Engineer: How does a small helical binder cover a patch of greasy side chains while also satisfying the charged arginine beside them? The target is large ribosomal subunit protein mL53 from flowering plants.

Target sequence: MLKFLSKVKIEFNALDPRTAACMEFLAQCNARTAKESNPSCQLLVKRRTDSFPPQISVTFVNGVEEVFDATSTPAQTIRKMILEKGQQLETEQMFREAGEKWPVIIPEEELRQSFPGTKPRKAEEKKQ

Starting minibinder: SEEDRRLIEEMKRLMEEAAEVMGREEADRRLEFFSIMLGLAEPEEKLEIFEEVKMYVDMVLARR

Modelled complex:
């Protein structure tokens, strides 16, 4: 999962009882195999003393940021969402490099339909 | 380092007291969590983490 990410920030109040997802997610990110898969991914833990809810924020390698609510969302679900988003962004980058336009292009045929005095030719095919 | 080793041992002693209230398995998971945070922290932050462990244990013991 870290191969798609350039930064992971895990924020919580250590006294908050709802930190199970943060604990599990941090353990997964700190694992040797995860670090070896992307050594340049920055792992930050921000400890808070206020009532800020447990939160996991990630920055993808293309700069897109996502914020996850970790109070009730299991770490495995957050991991799955990160994997799906990372694959989606990788696919979008491939299309962009191929020169494909991302927004829908307005067809020029609408401009031709705007011209008055042009009759549809559909009636001519019925004369037979 | 030797100082990190001592902090971890003291955290473990504190969490042993909490384990009598919260249960051994939950205390062990929480200790692992604090230990990972300690290992990732800058040197000046390590004492802050230890203080948070003490506050956490006091909170657990106070619930009894």
């Amino acid at each position: 999962m870290l191969k798609f990410l350039s930064k992971v920030k895990i924020e919580f109040n250590a006294l908050d009882p709802r930190t199970a997802a943060c604990m599990e997610f941090l353990a997964q990110c700190n694992a040797r195999t995860a670090k070896e898969s992307n050594p340049s991914c920055q792992l930050l833990v921000k400890r808070r003393t206020d009532s800020f809810p447990p939160q996991i924020s990630v920055t993808f390698v293309n700069g897109v940021e996502e914020v996850f609510d970790a109070t009730s969302t299991p770490a495995q679900t957050i991991r799955k969402m990160i994997l799906e988003k990372g694959q989606q962004l990788e696919t979008e980058q491939m299309f962009r490099e191929a020169g494909e336009k991302w927004p829908v292009i307005i067809p020029e045929e609408e401009l031709r339909q705007s011209f008055p005095g042009t009759k549809p030719r559909k009636a001519e095919e019925k004369k037979q | 380092s030797e100082e990190d080793r001592r902090l971890i041992e003291e955290m473990k002693r504190l969490m042993e007291e909490a384990a009598e209230v919260m249960g051994r398995e939950e205390a062990d998971r929480r200790l692992e969590f604090f230990s990972i945070m300690l290992g990732l922290a800058e040197p000046e932050e390590k004492l802050e983490i230890f203080e948070e462990v003490k506050m956490y244990v006091d909170m657990v013991l106070a619930r009894r």

Analyst: Every structure and outcome here is computed, not measured. The binder's second helix lays Phe33, Ile36, Met37 and Leu40 across a surface that includes target Phe12, Met23, Leu26 and Leu43. Its third helix meets target Leu15 and Arg47. Each mutant is compared with the parent sequence, the best design so far, and swaps carry forward only if it improves on that parent.

Engineer: Does Arg29Lys confer improved recognition of the target?

Analyst: No; predicted recognition is about the same. Either positive side chain only grazes target Met23 from the second helix, so the parent sequence stays.

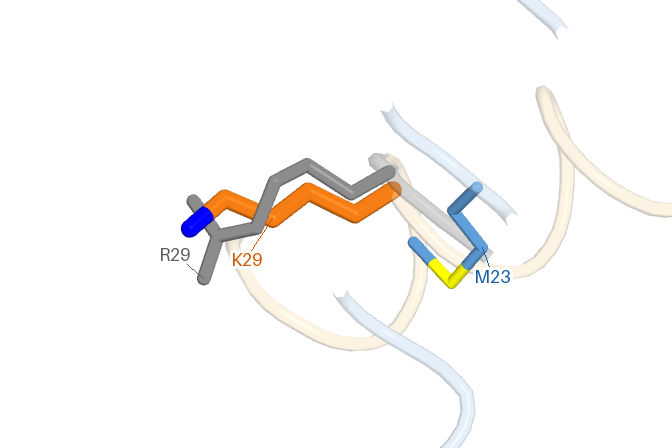
Arg29Lys near target Met23, with the old side chain gray, the new one orange and the target blue. In every panel, a dashed line is a polar contact in that particular model; the text counts only contacts that most of the models share.

Engineer: True or false: Arg29Tyr+Phe34Leu+Ile36Met would boost affinity.

Analyst: False; predicted affinity goes down. In the parent, binder Ile36 rests against target Leu26, Ala27 and Asn30, while the other two hardly reach the target. The mutant has no reliable pose, and no single swap can be blamed.

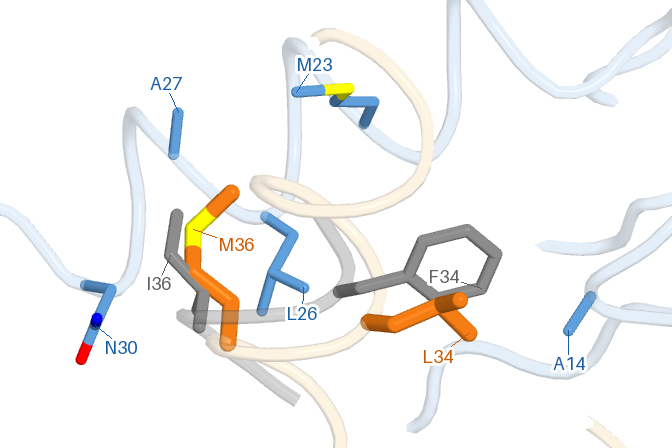
Ile36Met and Phe34Leu, with target Ala14, Met23, Leu26, Ala27 and Asn30.

Engineer: Does the Glu45Tyr mutant bind more tightly than the parent sequence?

Analyst: No; modelled binding is weaker. Glu45, on the binder's third helix, only brushes target Arg47, and the tyrosine's placement is uncertain. Negative charge near that arginine may help even without a salt bridge.

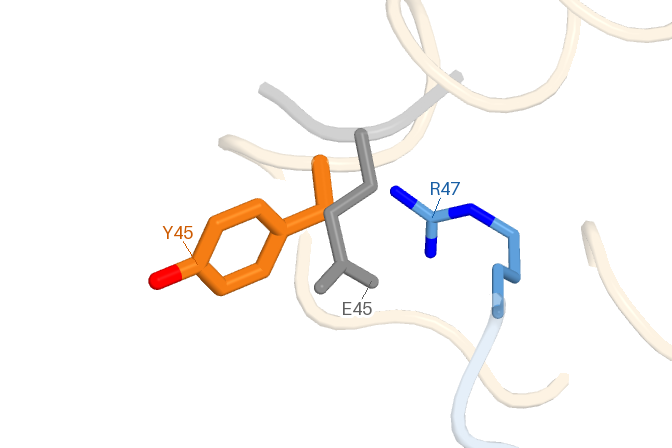
Glu45Tyr beside target Arg47.

Engineer: True or false: Phe33Leu+Glu48Ser+Ile49Ser would outperform the parent sequence.

Analyst: False, it is expected to underperform. Binder Phe33 normally covers target Phe12, Met23 and Leu26, while Glu48 forms a salt bridge with target Arg47 and Ile49 leans on it. The smaller replacements probably sacrifice both packing and charge pairing, though their positions are unresolved.

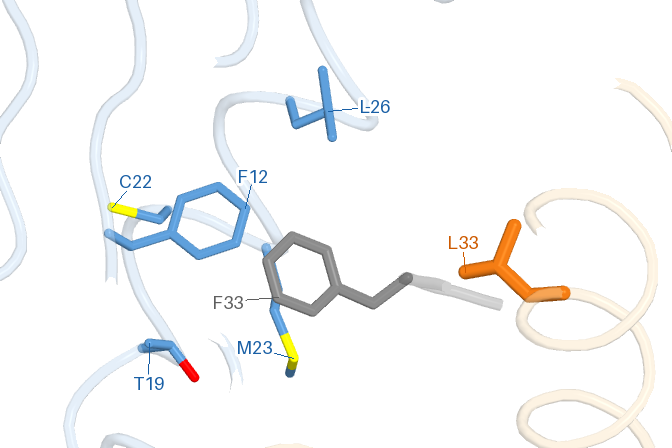
Phe33Leu overlaid on the parent's pose, among target Phe12, Cys22, Met23 and Leu26.

Engineer: Rate Arg29Lys+Glu32Asn+Asp58Asn as positive, negative, or null for affinity.

Analyst: Positive, by prediction, so this becomes the parent sequence. Binder Lys29 now settles against target Met23, Asn32 just reaches target Ala27, and Phe33 adds target Cys22. Position 58 still has no lasting contact. Arg29Lys alone is neutral, so removing one or both acids presumably contributes.

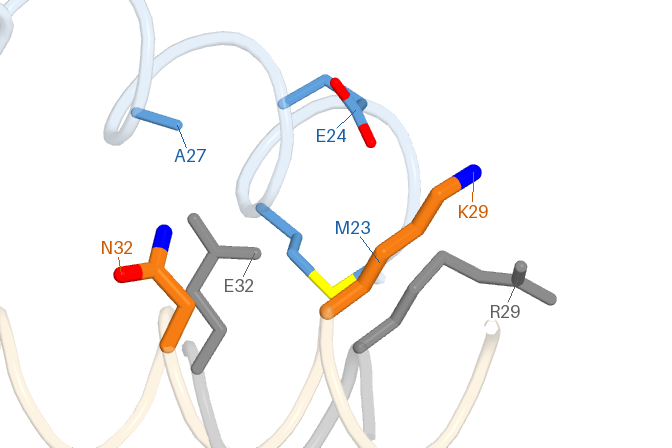
Arg29Lys and Glu32Asn, with target Met23, Glu24 and Ala27.

Engineer: Is binding lower or higher after Phe33Thr+Met37Trp?

Analyst: Far lower, as computed. Both original residues press on target Phe12, and binder Met37 also reaches target Val45 and Arg47. No dependable pose emerges; threonine may leave a hollow, and tryptophan may be too bulky to replace flexible methionine.

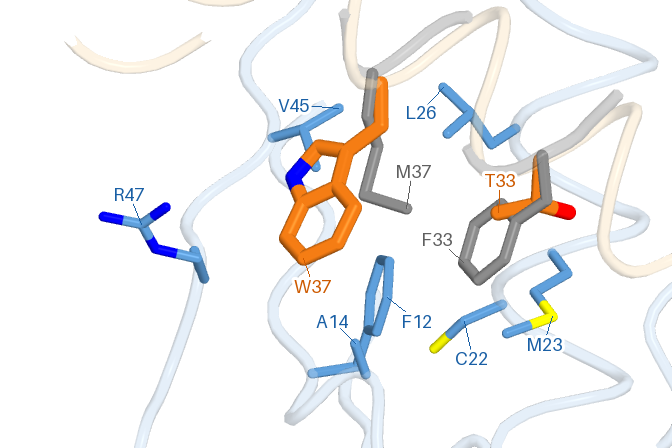
Met37Trp and Phe33Thr, with target Phe12, Met23, Leu26, Val45 and Arg47.

Engineer: Does Arg30Gln+Glu48Ala+Glu52Lys improve recognition?

Analyst: No, predicted recognition worsens sharply. In the parent, binder Arg30 hydrogen-bonds to target Thr19, and both glutamates pair with target Arg47. The mutant cannot be placed with confidence, but losing both acids and adding lysine plausibly turns attraction into repulsion.

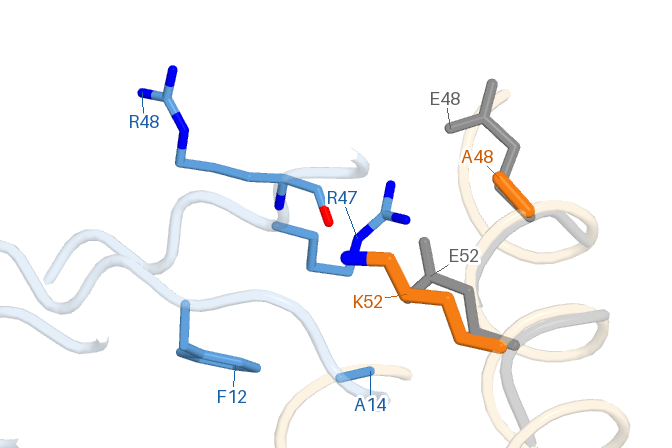
Glu52Lys and Glu48Ala overlaid on the parent's pose, near target Ala14, Arg47 and Arg48.

Engineer: True or false: Arg30Asn+Phe34Tyr would raise affinity.

Analyst: False; computed affinity falls. Asparagine may be too short to reproduce binder Arg30's contacts with target Thr19 and Met23. Tyrosine also adds a hydroxyl to a ring that skims target Ala14. The pose is uncertain, and either swap could be responsible.

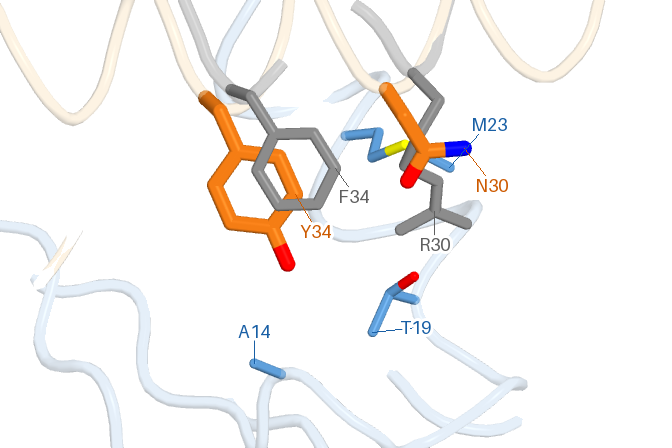
Arg30Asn and Phe34Tyr, with target Ala14, Thr19 and Met23.

Engineer: Does Glu48Thr bind more tightly than the parent sequence?

Analyst: No; binding is predicted to weaken. The salt bridge to target Arg47 gives way to a glancing touch, and binder Phe33 loses target Cys22. This lone swap suggests that the charge pair matters.

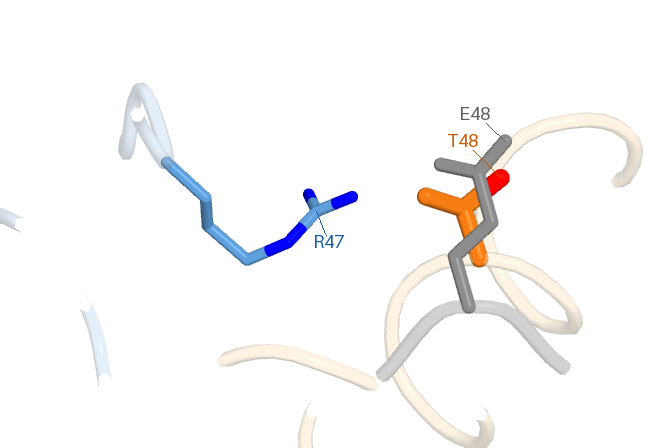
Glu48Thr beside target Arg47.

Engineer: True or false: Glu52Trp would outperform the parent sequence.

Analyst: False, it is modelled to underperform badly. Binder Glu52 lies against target Ala14 and forms a salt bridge with Arg47. A large neutral ring cannot supply that charge, and the mutant finds no convincing pose.

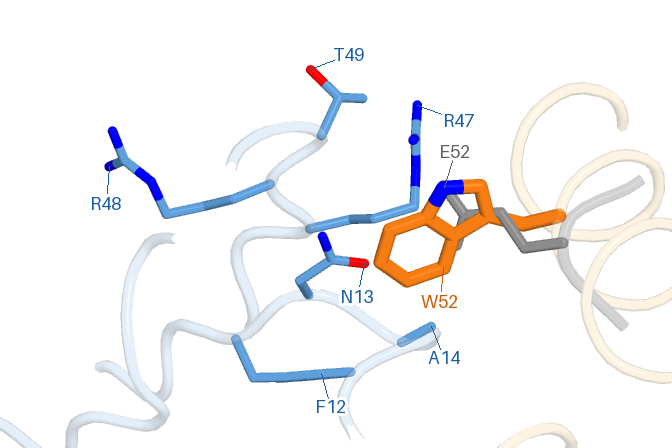
Glu52Trp among target Phe12, Ala14, Arg47 and Arg48.

Engineer: Is Arg30Leu+Glu52Trp positive, negative, or null for affinity?

Analyst: Strongly negative, the predictions say. Leucine's side chain cannot hydrogen-bond to target Thr19, and the pose is again unsettled. Glu52Trp is already very costly alone, so leucine's share is unknown.

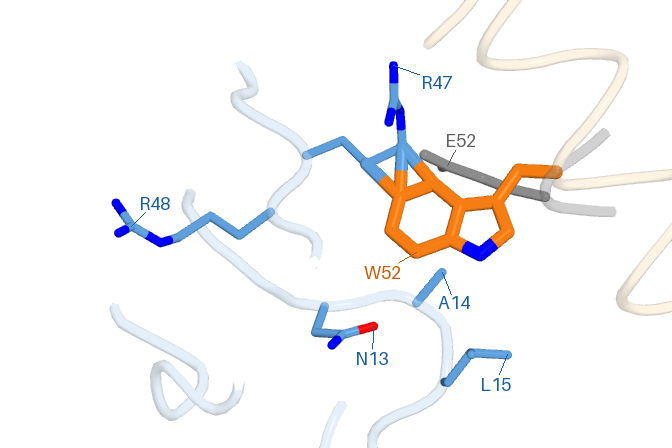
Glu52Trp with target Ala14, Leu15, Arg47 and Arg48.

Engineer: Is binding lower or higher after Glu3Met+Leu38Ile?

Analyst: Higher, as modelled, and both swaps join the parent sequence. Neither position 3 in the first helix nor 38 in the second holds a target contact, before or after. The contacts do not explain this gain.

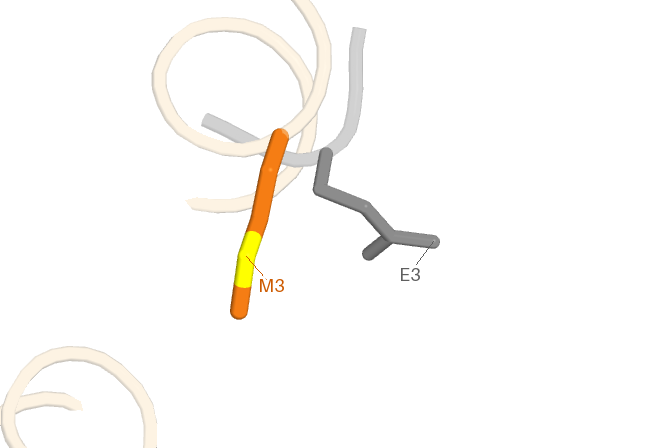
Glu3Met, with no target residue close enough to draw.

Engineer: Does Glu45His confer better recognition?

Analyst: No, computed recognition worsens. Histidine, like the glutamate, only skirts target Arg47. Since tyrosine also does worse here, the loss of a longer-range charge attraction is a reasonable guess.

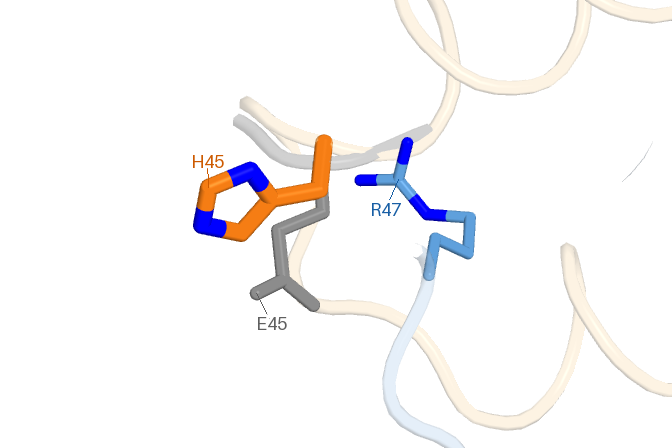
Glu45His beside target Arg47.

Engineer: True or false: Phe33Met+Glu48Val+Glu52Val would boost affinity.

Analyst: False; predicted affinity drops steeply. The binder gives up its ring against target Phe12 and both acidic partners of target Arg47, leaving no trustworthy pose. Hydrophobic character alone seems a poor substitute.

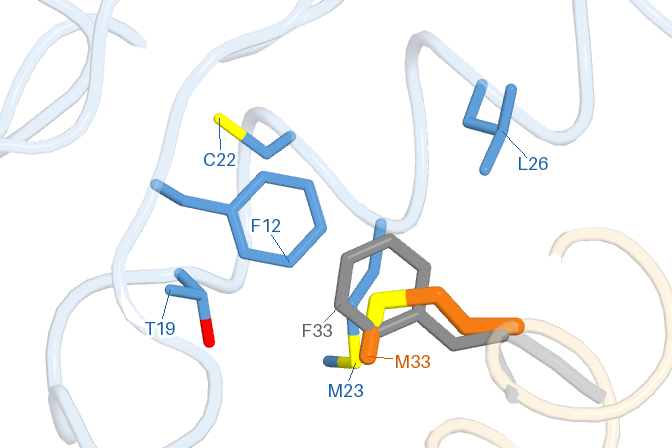
Phe33Met overlaid on the parent's pose, among target Phe12, Cys22, Met23 and Leu26.

Engineer: Does Glu26Asp+Phe33Leu+Tyr56Phe bind more tightly than the parent sequence?

Analyst: No; expected binding is weaker. Binder Leu33 keeps target Phe12 and Met23 but loses Cys22 and Leu26. Asp26 drops a faint contact with target Met23, and Phe56 still holds target Leu15. Binder Arg30 and Phe34 gain contacts with target Ala14, apparently too little to compensate. Thinner packing at 33 is one possible cause.

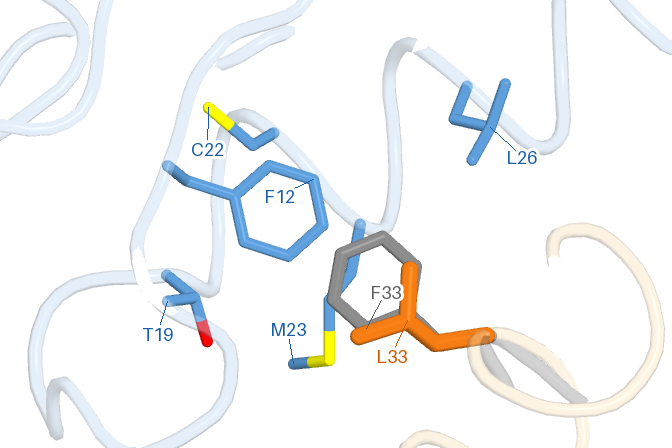
Phe33Leu among target Phe12, Cys22, Met23 and Leu26.

Engineer: True or false: Leu40Val+Glu52Asp would outperform the parent sequence.

Analyst: False, it is predicted to underperform. Binder Asp52 keeps the salt bridge, while position 40 shifts from target Leu43 to Val45. Despite some new packing elsewhere, binder Ile36 loses target Ala27 and Ile49 loses target Arg47. Both swaps preserve chemistry but shorten the side chain, so reach probably matters.

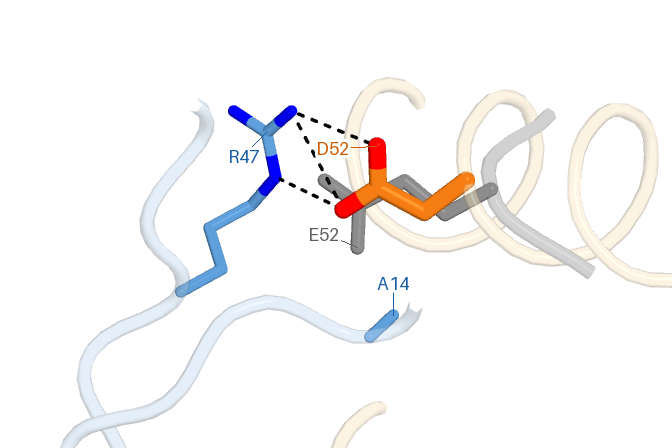
Glu52Asp with target Ala14 and Arg47.

Engineer: Rate Met55Arg+Tyr56Phe as positive, negative, or null.

Analyst: Negative, as computed. Binder Phe56 stays on target Leu15, but positions 55 and 59 both let go of it, and Phe33 loses target Cys22. Binder Arg30 and Phe34 again pick up target Ala14. Charged arginine likely suits that leucine less than methionine does, though the lost hydroxyl could also count.

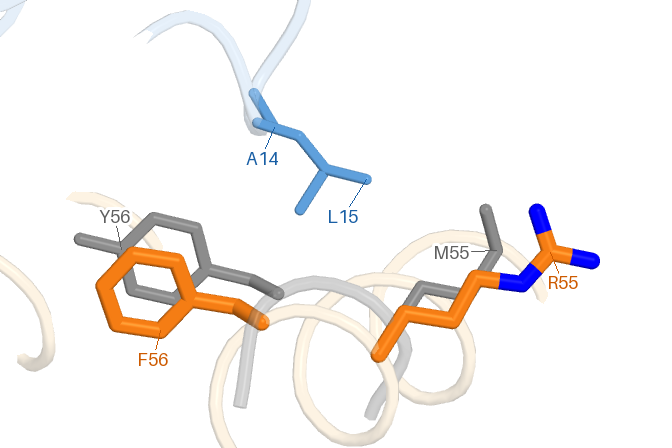
Tyr56Phe and Met55Arg, with target Ala14 and Leu15.

Engineer: Is binding lower or higher after Leu40Glu?

Analyst: Much lower, by prediction. Binder Leu40 nestles against target Leu43, whereas the mutant has no reliable placement. Burying a charge against that nonpolar surface is probably costly.

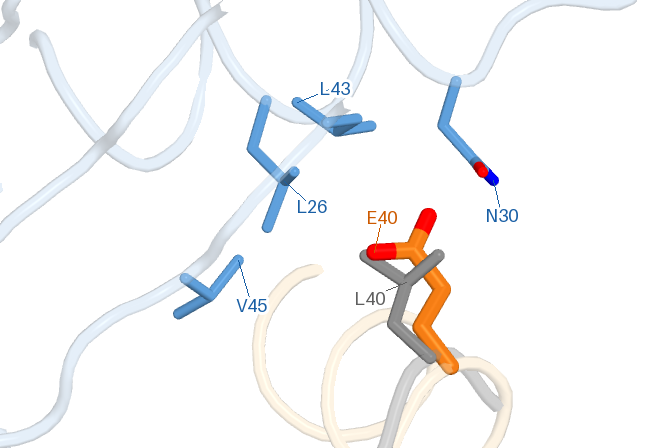
Leu40Glu overlaid on the parent's pose, near target Leu26, Asn30, Leu43 and Val45.

Engineer: Does Val53Ala confer improved recognition?

Analyst: Yes, predicted recognition improves greatly, and the swap is kept. Neither side chain at this third-helix position steadily touches the target, but binder Phe34 now rests on target Ala14. The smaller residue may let the helices settle differently, though the contacts alone hardly explain so large a gain.

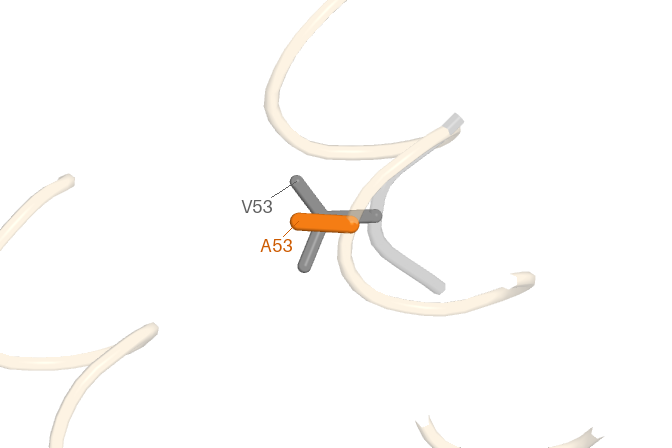
Val53Ala, with no target residue near enough to show.

Engineer: Which design comes out best overall?

Analyst: The one carrying Glu3Met+Arg29Lys+Glu32Asn+Leu38Ile+Val53Ala+Asp58Asn. It is predicted to bind far better than the start, with a confidently modelled interface in which binder Lys29 also forms a salt bridge with target Glu24.

Final sequence: SEMDRRLIEEMKRLMEEAAEVMGREEADKRLNFFSIMIGLAEPEEKLEIFEEAKMYVNMVLARR

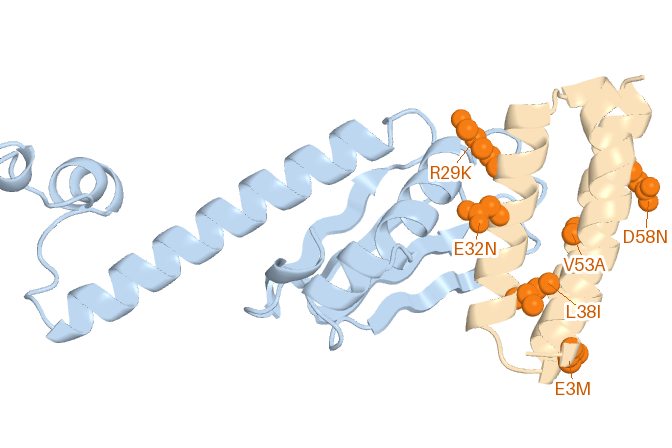
The final complex, with the target pale blue, the binder pale orange and side chains that differ from the start as orange spheres.

Engineer: What does this target want from a binder?

Analyst: The predictions favor a nonpolar second-helix face: phenylalanine at 33 over target Phe12, Cys22, Met23 and Leu26, supported by binder Phe34, Ile36, Met37 and Leu40. Alongside, binder Arg30 and Lys29 offer long basic side chains to target Thr19 and Glu24. On the third helix, they favor glutamates at 48 and 52 paired with target Arg47, another nearby at 45, and binder Met55, Tyr56 and Met59 around target Leu15. Away from direct contact, alanine is preferred to valine at 53. They disfavor removing the acids around target Arg47 or putting one at 40, as well as combinations that shrink 33, replace Arg30, shorten 40 and 52, or charge 55.